A phenylalanine sits on a short helix of the target, with a proline, a leucine and a valine close by. This nonpolar patch belongs to a CP12 domain-containing protein from Synechococcales, and our binder is a nanobody directed at it. Every structure and outcome here is computed, and none is measured.

The target sequence is: MATIGDQLQTYRTALAEAQAKGDQAIARKIEQQIKDLEDFQQRHPDEAVAPSPLEVFCDLNPSDINCLVYDD

The starting nanobody is: EVQLVESGGGLVQPGGSLRLSCAASGRTDLILTMAWYRQAPGKGRELVAGINFRGSTDYADSVKGRFTISRDNAKNTLYLQMNSLRPEDTAVYYCVARALREVGDVVLYSDPTEYWGQGTLVTVSS

This is the structural model for those sequences.
Amino acid sequence: MATIGDQLQTYRTALAEAQAKGDQAIARKIEQQIKDLEDFQQRHPDEAVAPSPLEVFCDLNPSDINCLVYDD
Amino acid sequence: EVQLVESGGGLVQPGGSLRLSCAASGRTDLILTMAWYRQAPGKGRELVAGINFRGSTDYADSVKGRFTISRDNAKNTLYLQMNSLRPEDTAVYYCVARALREVGDVVLYSDPTEYWGQGTLVTVSS
């Protein structure tokens, strides 16, 4: 299983590639995503395994309609 | 990328039942929510039912008690069980998925997008 550190390294490599290609819009999104995953790591310091992308999305956006548990 | 293929539409008499299926393929691990929308002739698309990846469901008031949405995660298939069908349920039914987008090998956490199936026609008529 990939660790959070492994996932961050993958994103940093992808960032360097986007920067080399001059794709500033993608580079900015990857930079923010690295920050978001680093923030996740700080909030969950005892988790070594990288979270699923869906878990990260909902941790960052707890009020998003896709993440709500409906209470009828 | 996510691909969606609907099936199960057809002609049914009022009071009848149909079960719609939607097979999802591609990066189905990135799907946040799946839903059924419908569009009657000359009308806009409306939400019928949705289910998120946590299993929480929502229904339009017009179908509550008659329609049931469910998802088989092992088969990546969304279902809509439609009971007590009425002529006003006549529409093209669309399977919709809202999923996280990829750029290269990176999944973007802040930029979900929608994928739509081709639609399946349900006609409720005597």

Residues are numbered sequentially along each chain, without an antibody numbering scheme. That phenylalanine is the target's F57. The binder's CDR1 and CDR3 loops meet around it, CDR3 extends to the target's Y11 and Q33, and CDR2 follows the target's C-terminal loop. Each mutant is made from the working design, the best so far, and compared with it.

## Mutant 1

The binder's L30 rests on target P53, its F53 on target L54 and C58, and its Y109 among target Y11, Q33, P53, V56 and L60. What happens with L30->Y, F53->I and Y109->R?

The mutant is a poorer predicted binder, with no reliable pose. A charge in the largely nonpolar surroundings of Y109 is a plausible cause, but any of the three mutations could contribute.

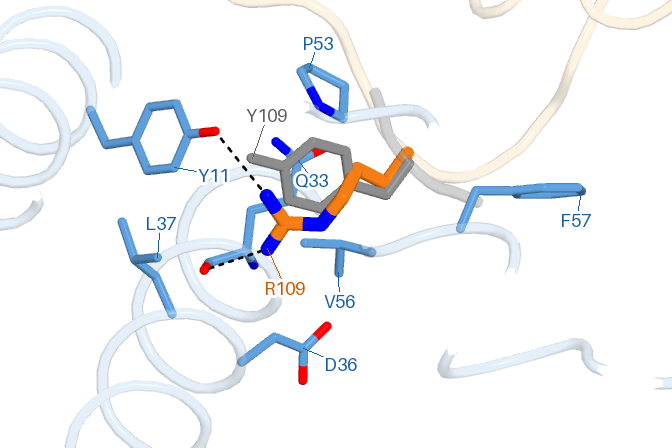
Y109->R near target Y11, Q33, P53 and F57, with the old side chain gray, the new one orange and target residues blue. Here and below, any dashes link polar atoms that lie close in one sampled model; the discussion ignores those that don't recur across predictions.

## Mutant 2

What if L30->S comes alone, putting a small polar group in place of the CDR1 leucine that lies on target P53?

Predicted binding is about the same, so the working design stays. The serine only grazes target L54, which suggests that the leucine's contact is dispensable.

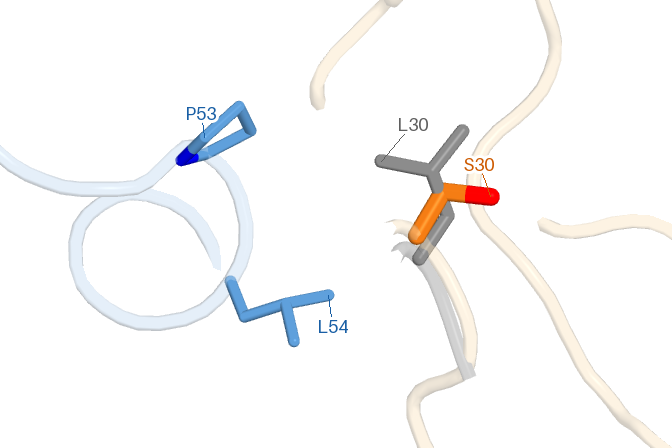
L30->S beside target P53 and L54.

## Mutant 3

Binder S56 touches target V69 and hydrogen-bonds to the Y70 backbone. In CDR3, V107 meets target Q33 and P53, and Y109 hydrogen-bonds to target Y11. How do S56->G, V107->I and Y109->F fare?

They give a comparable predicted binder and are not kept. Glycine loses most contact, I107 adds a backbone hydrogen bond to target Y11, and F109 loses Y11 but still lies against target Q33, P53, V56 and L60. The ring may matter more than its hydroxyl, although gains and losses could be cancelling.

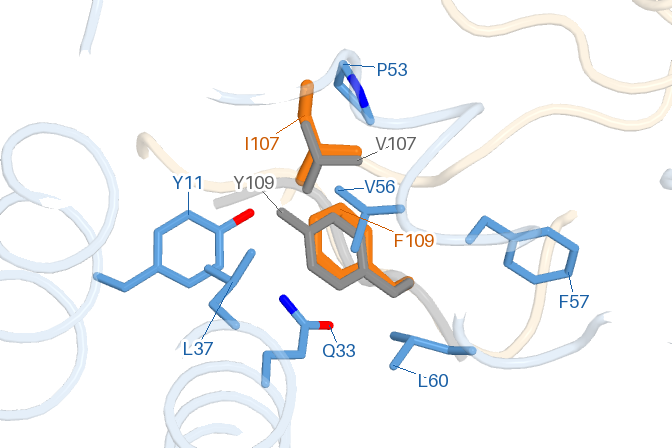
Y109->F and V107->I among target Y11, Q33, P53, V56 and L60.

## Mutant 4

Binder F53 and R54 share target C58, R54 bonds to the target's C67 backbone, and binder L100 covers target P53, L54 and F57. What follows from F53->Y, R54->H and L100->M?

The predicted binder is neither better nor poorer, and nothing carries forward. Y53 and H54 bond to the backbone of target N66 and L68 respectively, while M100 misses F57 and binder L32 and T33 lose hold of N66. It looks like an even trade.

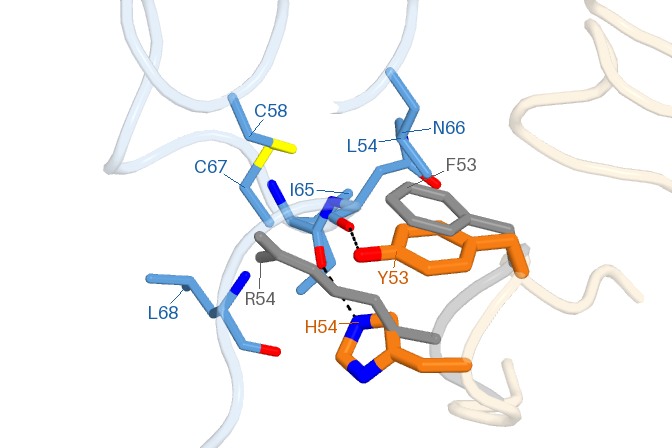
R54->H and F53->Y near target C58, N66, C67 and L68, with the old binder laid onto the new pose.

## Mutant 5

Binder D29 brushes target L54, R98 brushes target N66, and D111 forms a salt bridge with target K29. What does removing these charges through D29->A, R98->Y and D111->G do?

Predicted binding hardly moves, and the working design stands. A29 and Y98 remain marginal, and G111 has no lasting contact. The salt bridge may be worth little, as is common where water competes for the charges.

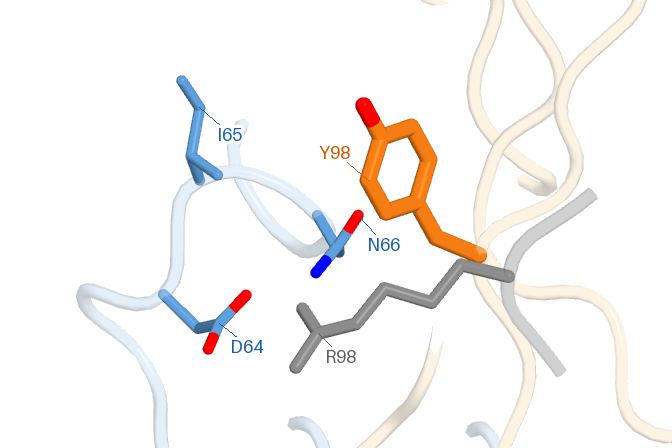
R98->Y beside target D64, I65 and N66.

## Mutant 6

In CDR3, L100 lies over target P53, L54 and F57, and V103 lies against target I26. Suppose one shrinks and the other grows, with L100->V and V103->L?

The result is a similar predicted binder, which is not adopted. Its pose is too uncertain to read contacts from, so this is weak evidence that either mutation is tolerated.

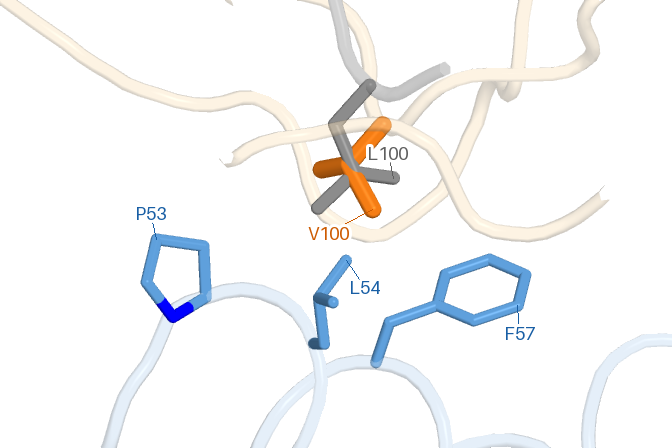
L100->V with target P53, L54 and F57.

## Mutant 7

Binder V106 nestles against target Y11 and I30, while D29 scarcely reaches target L54. What would you expect of D29->L and V106->W?

This pair makes a poorer predicted binder, and the complex cannot be modelled with confidence. Tryptophan may be too bulky for the space between the target's helices, though its effect is not separated from that of the leucine.

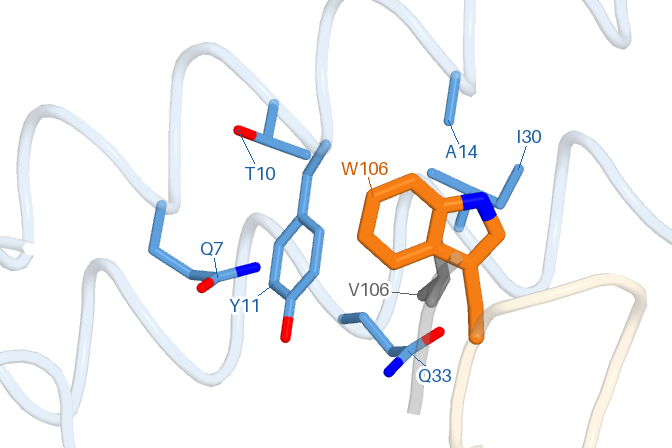
V106->W among target T10, Y11, A14 and I30.

## Mutant 8

Binder S56 contacts target V69 and Y70, V107 contacts target Q33 and P53, and P112 rests on target F57. Where do S56->I, V107->I and P112->L take us?

They yield a better predicted binder, and all three enter the working design. I56 leans on target D71, the I107 backbone bonds to target Y11 as well as Q33, and L112 has no steady partner. Binder Y109 gains target F57 but loses its hydrogen bond to Y11. V107->I also appears in the neutral third mutant, so the other mutations may matter, perhaps through the greater reach of I56, but none is isolated.

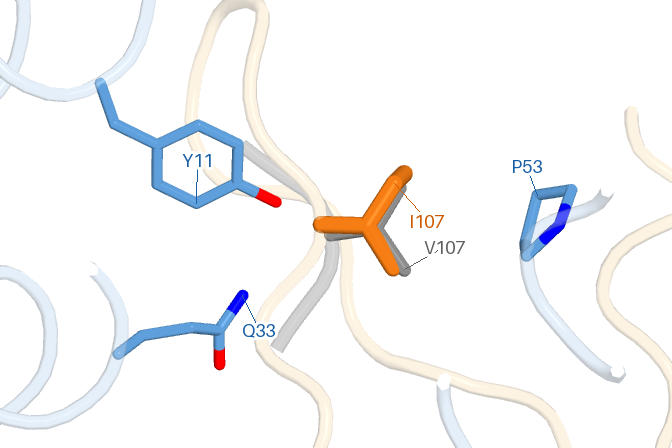
V107->I beside target Y11, Q33 and P53.

## Mutant 9

Neither T57 in CDR2 nor R98 in CDR3 now has a steady target contact. Do T57->I and R98->V make a difference?

Together they leave predicted binding about level and are set aside. I57 skims target D71, V98 skims target N66, and binder I107 loses its bond to target Y11. Either both mutations do little, or their effects offset each other.

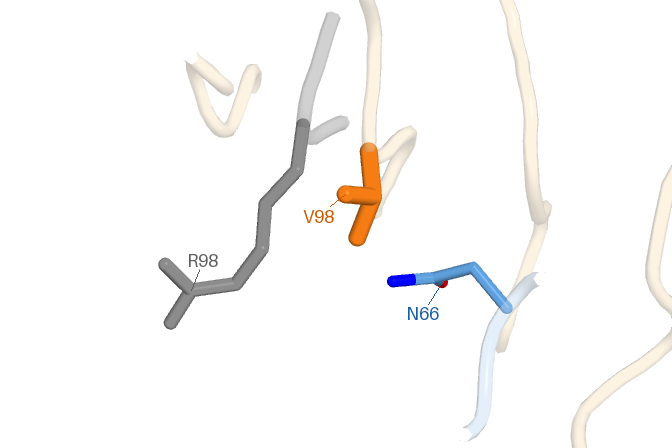
R98->V near target N66.

## Mutant 10

Binder T33 lightly touches target N66, while L112 and E114 in CDR3 make no consistent contact. What comes of T33->N, L112->G and E114->A?

A poorer predicted binder comes of it, even though N33 hydrogen-bonds to target N66. G112 and A114 remain without partners, so the contacts do not explain the loss. Glycine might loosen CDR3.

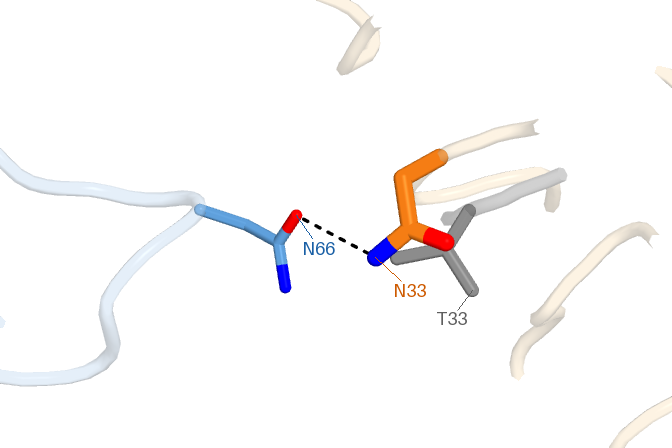
T33->N beside target N66.

## Mutant 11

Binder R54 bonds to the backbone of target C67, V106 sits against target T10 and Y11, and D111 pairs with target K29. How about R54->T, V106->A and D111->Y?

This is a far poorer predicted binder, and no trustworthy pose emerges. The fifth mutant gives up the salt bridge without evident cost, so suspicion falls more on the two shortened side chains or on the bulk of tyrosine.

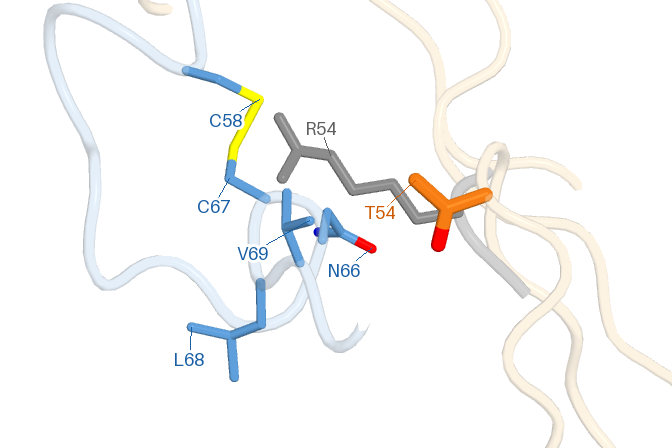
R54->T near target C58, C67 and V69.

## Mutant 12

Binder L32, L100 and Y109 all touch target F57 and its helical neighbours. What is the effect of L32->R, L100->F and Y109->N?

The mutant is a much poorer predicted binder, whose placement on the target is uncertain. A charge, a larger ring and a small amide arrive at one nonpolar patch together, probably spoiling its fit, though we cannot divide the blame.

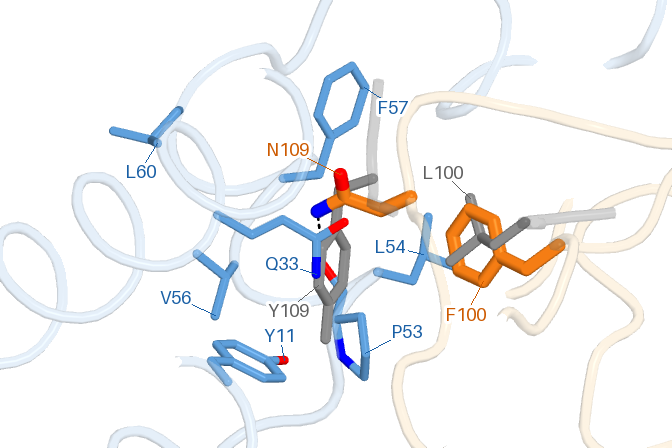
Y109->N and L100->F among target Q33, P53, L54, F57 and L60.

## Mutant 13

In CDR1, L30 still rests on target P53, and I31 just reaches target L54. Which way do L30->G and I31->Y move the prediction?

The mutant is a better predicted binder and becomes the working design. Both new residues merely brush target L54. Elsewhere, binder T33 settles against target N66 and Y109 hydrogen-bonds to target D36, while I107 loses its bond to target Y11. The benefit may be indirect, with a changed CDR1 letting the nanobody sit differently.

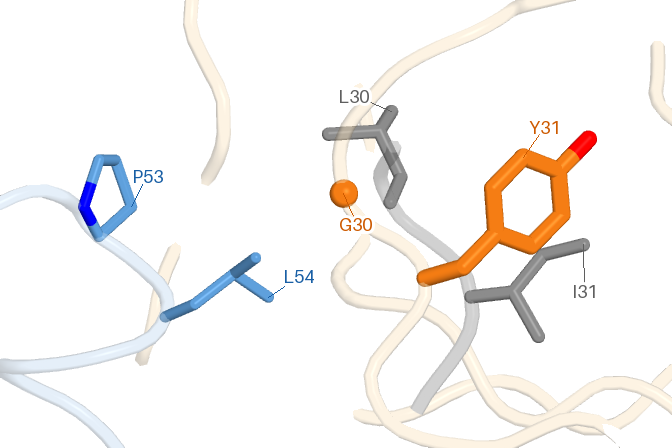
L30->G and I31->Y beside target P53 and L54.

## Mutant 14

The ring of binder F53 lies on target L54 and C58. What happens when F53->M, alone, swaps one nonpolar side chain for another?

We get a far poorer predicted binder. Methionine makes only glancing contacts, and binder N52 and R54 lose their bonds to the backbone of target L68 and C67, although N52 finds that of target I65. The rigid ring seems to hold CDR2 in register in a way that a flexible chain cannot. That fits the neutral mutant carrying tyrosine here and the poorer one carrying isoleucine.

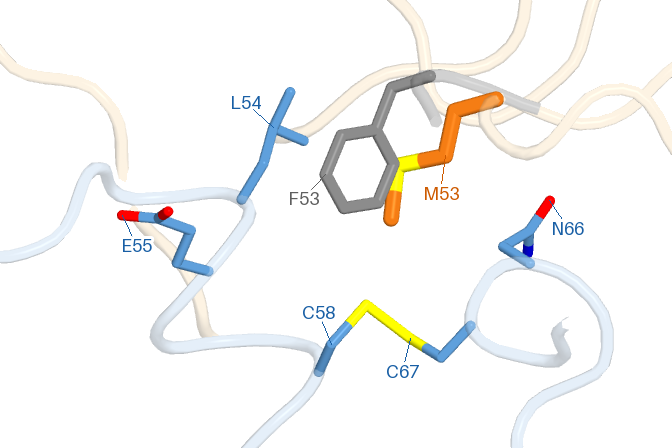
F53->M among target L54, E55, C58 and N66.

## Mutant 15

Binder L32 touches target L54, F57 and N66, R101 sits near the like charge of target K29, and I107 meets target Q33 and P53. What is the balance of L32->T, R101->L and I107->M?

On balance it is a poorer predicted binder. The charge repulsion goes, but T32 no longer reaches target F57, M107 leaves target P53, and CDR2 loses bonds to the target's C67 and L68 backbone. These losses probably outweigh any electrostatic relief.

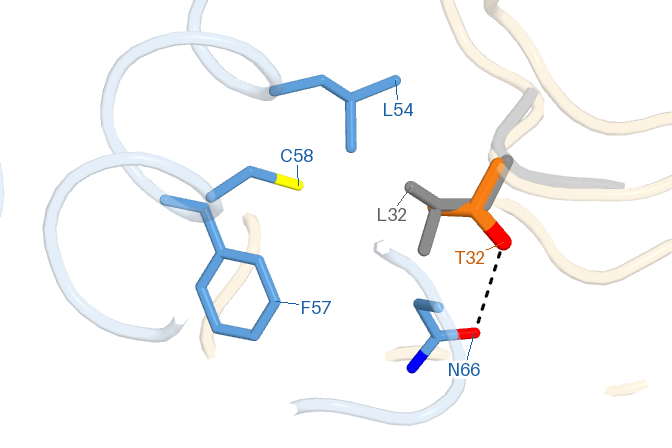
L32->T near target L54, F57 and N66.

## Mutant 16

Binder R98, at the base of CDR3, now grazes target I65 and N66. What does R98->V do by itself?

It makes a far better predicted binder and joins the working design. Valine hardly touches target N66, while binder R54 gains contact with target C58 and T33 loses its packing against N66. Such small shifts do not explain so large a gain. A compact, branched residue may support the loop better, though apparently not in every setting, since the ninth mutant carries it too.

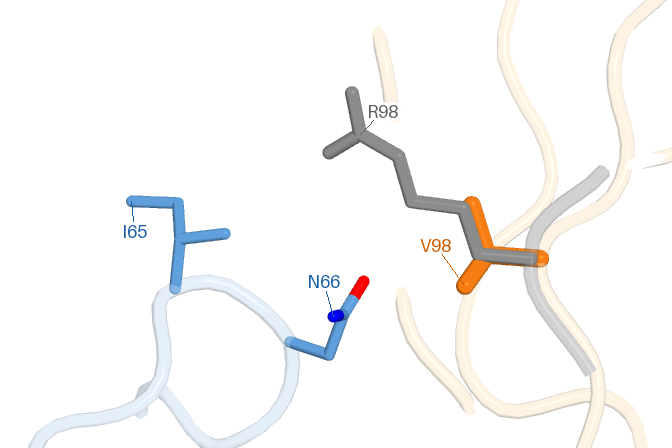
R98->V beside target I65 and N66.

## Mutant 17

Binder T57 skims target D71 and D72, and binder D58 lies near the like charge of D72. How do T57->I and D58->N turn out?

They produce a much poorer predicted binder. I57 has no stable contact, N58 only brushes target Y70, and binder R54 and I56 lose target V69 and L68 respectively. If T57->I disturbs CDR2, it could also be masking the benefit of valine in the ninth mutant, but it is never tested alone.

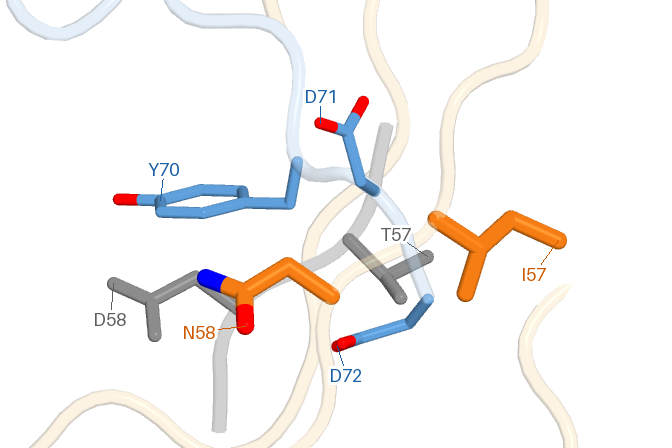
T57->I and D58->N near target Y70, D71 and D72.

## What this target wants

The best design is mutant 16, a far better predicted binder than the start, with a confidently modelled interface. It carries L30->G, I31->Y, S56->I, R98->V, V107->I and P112->L.

Its sequence is: EVQLVESGGGLVQPGGSLRLSCAASGRTDGYLTMAWYRQAPGKGRELVAGINFRGITDYADSVKGRFTISRDNAKNTLYLQMNSLRPEDTAVYYCVAVALREVGDVILYSDLTEYWGQGTLVTVSS

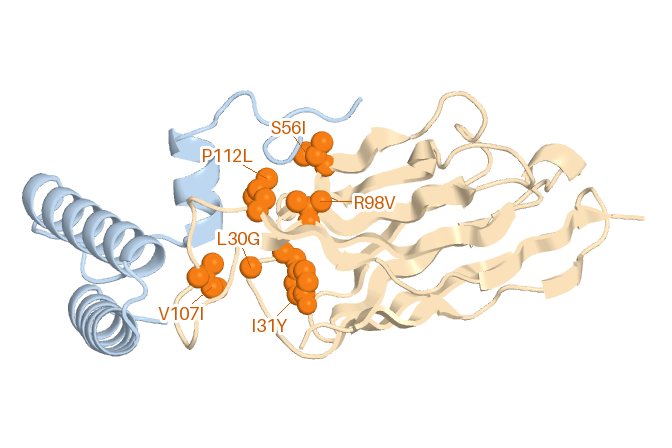
The final complex, with the target pale blue, the binder pale orange and the side chains that differ from the start as orange spheres.

The predictions favor nonpolar cover for the target helix around P53, L54 and F57. The binder supplies leucines at 32, 100 and 112, isoleucine at 107 and an aromatic ring at 109, while the backbones of 107 and 109 hydrogen-bond to target Q33. A medium-sized valine at binder 106 suits the surface by target Y11.

In CDR2 they favor an aromatic ring at 53, with N52 and R54 bonding to the backbone of the target's C-terminal loop and I56 lying along it. At the binder's periphery they favor G30 paired with Y31, and above all valine at 98, the only gain traced to a single mutation.

They argue most clearly against methionine at binder 53. Less certainly, because the mutations come in groups, they disfavor charged or small polar residues at binder 32 and 109, much larger or smaller ones at 106, and replacing T57 and D58 together. Removing a like-charge pair brings no predicted gain in the mutants that also lose packing.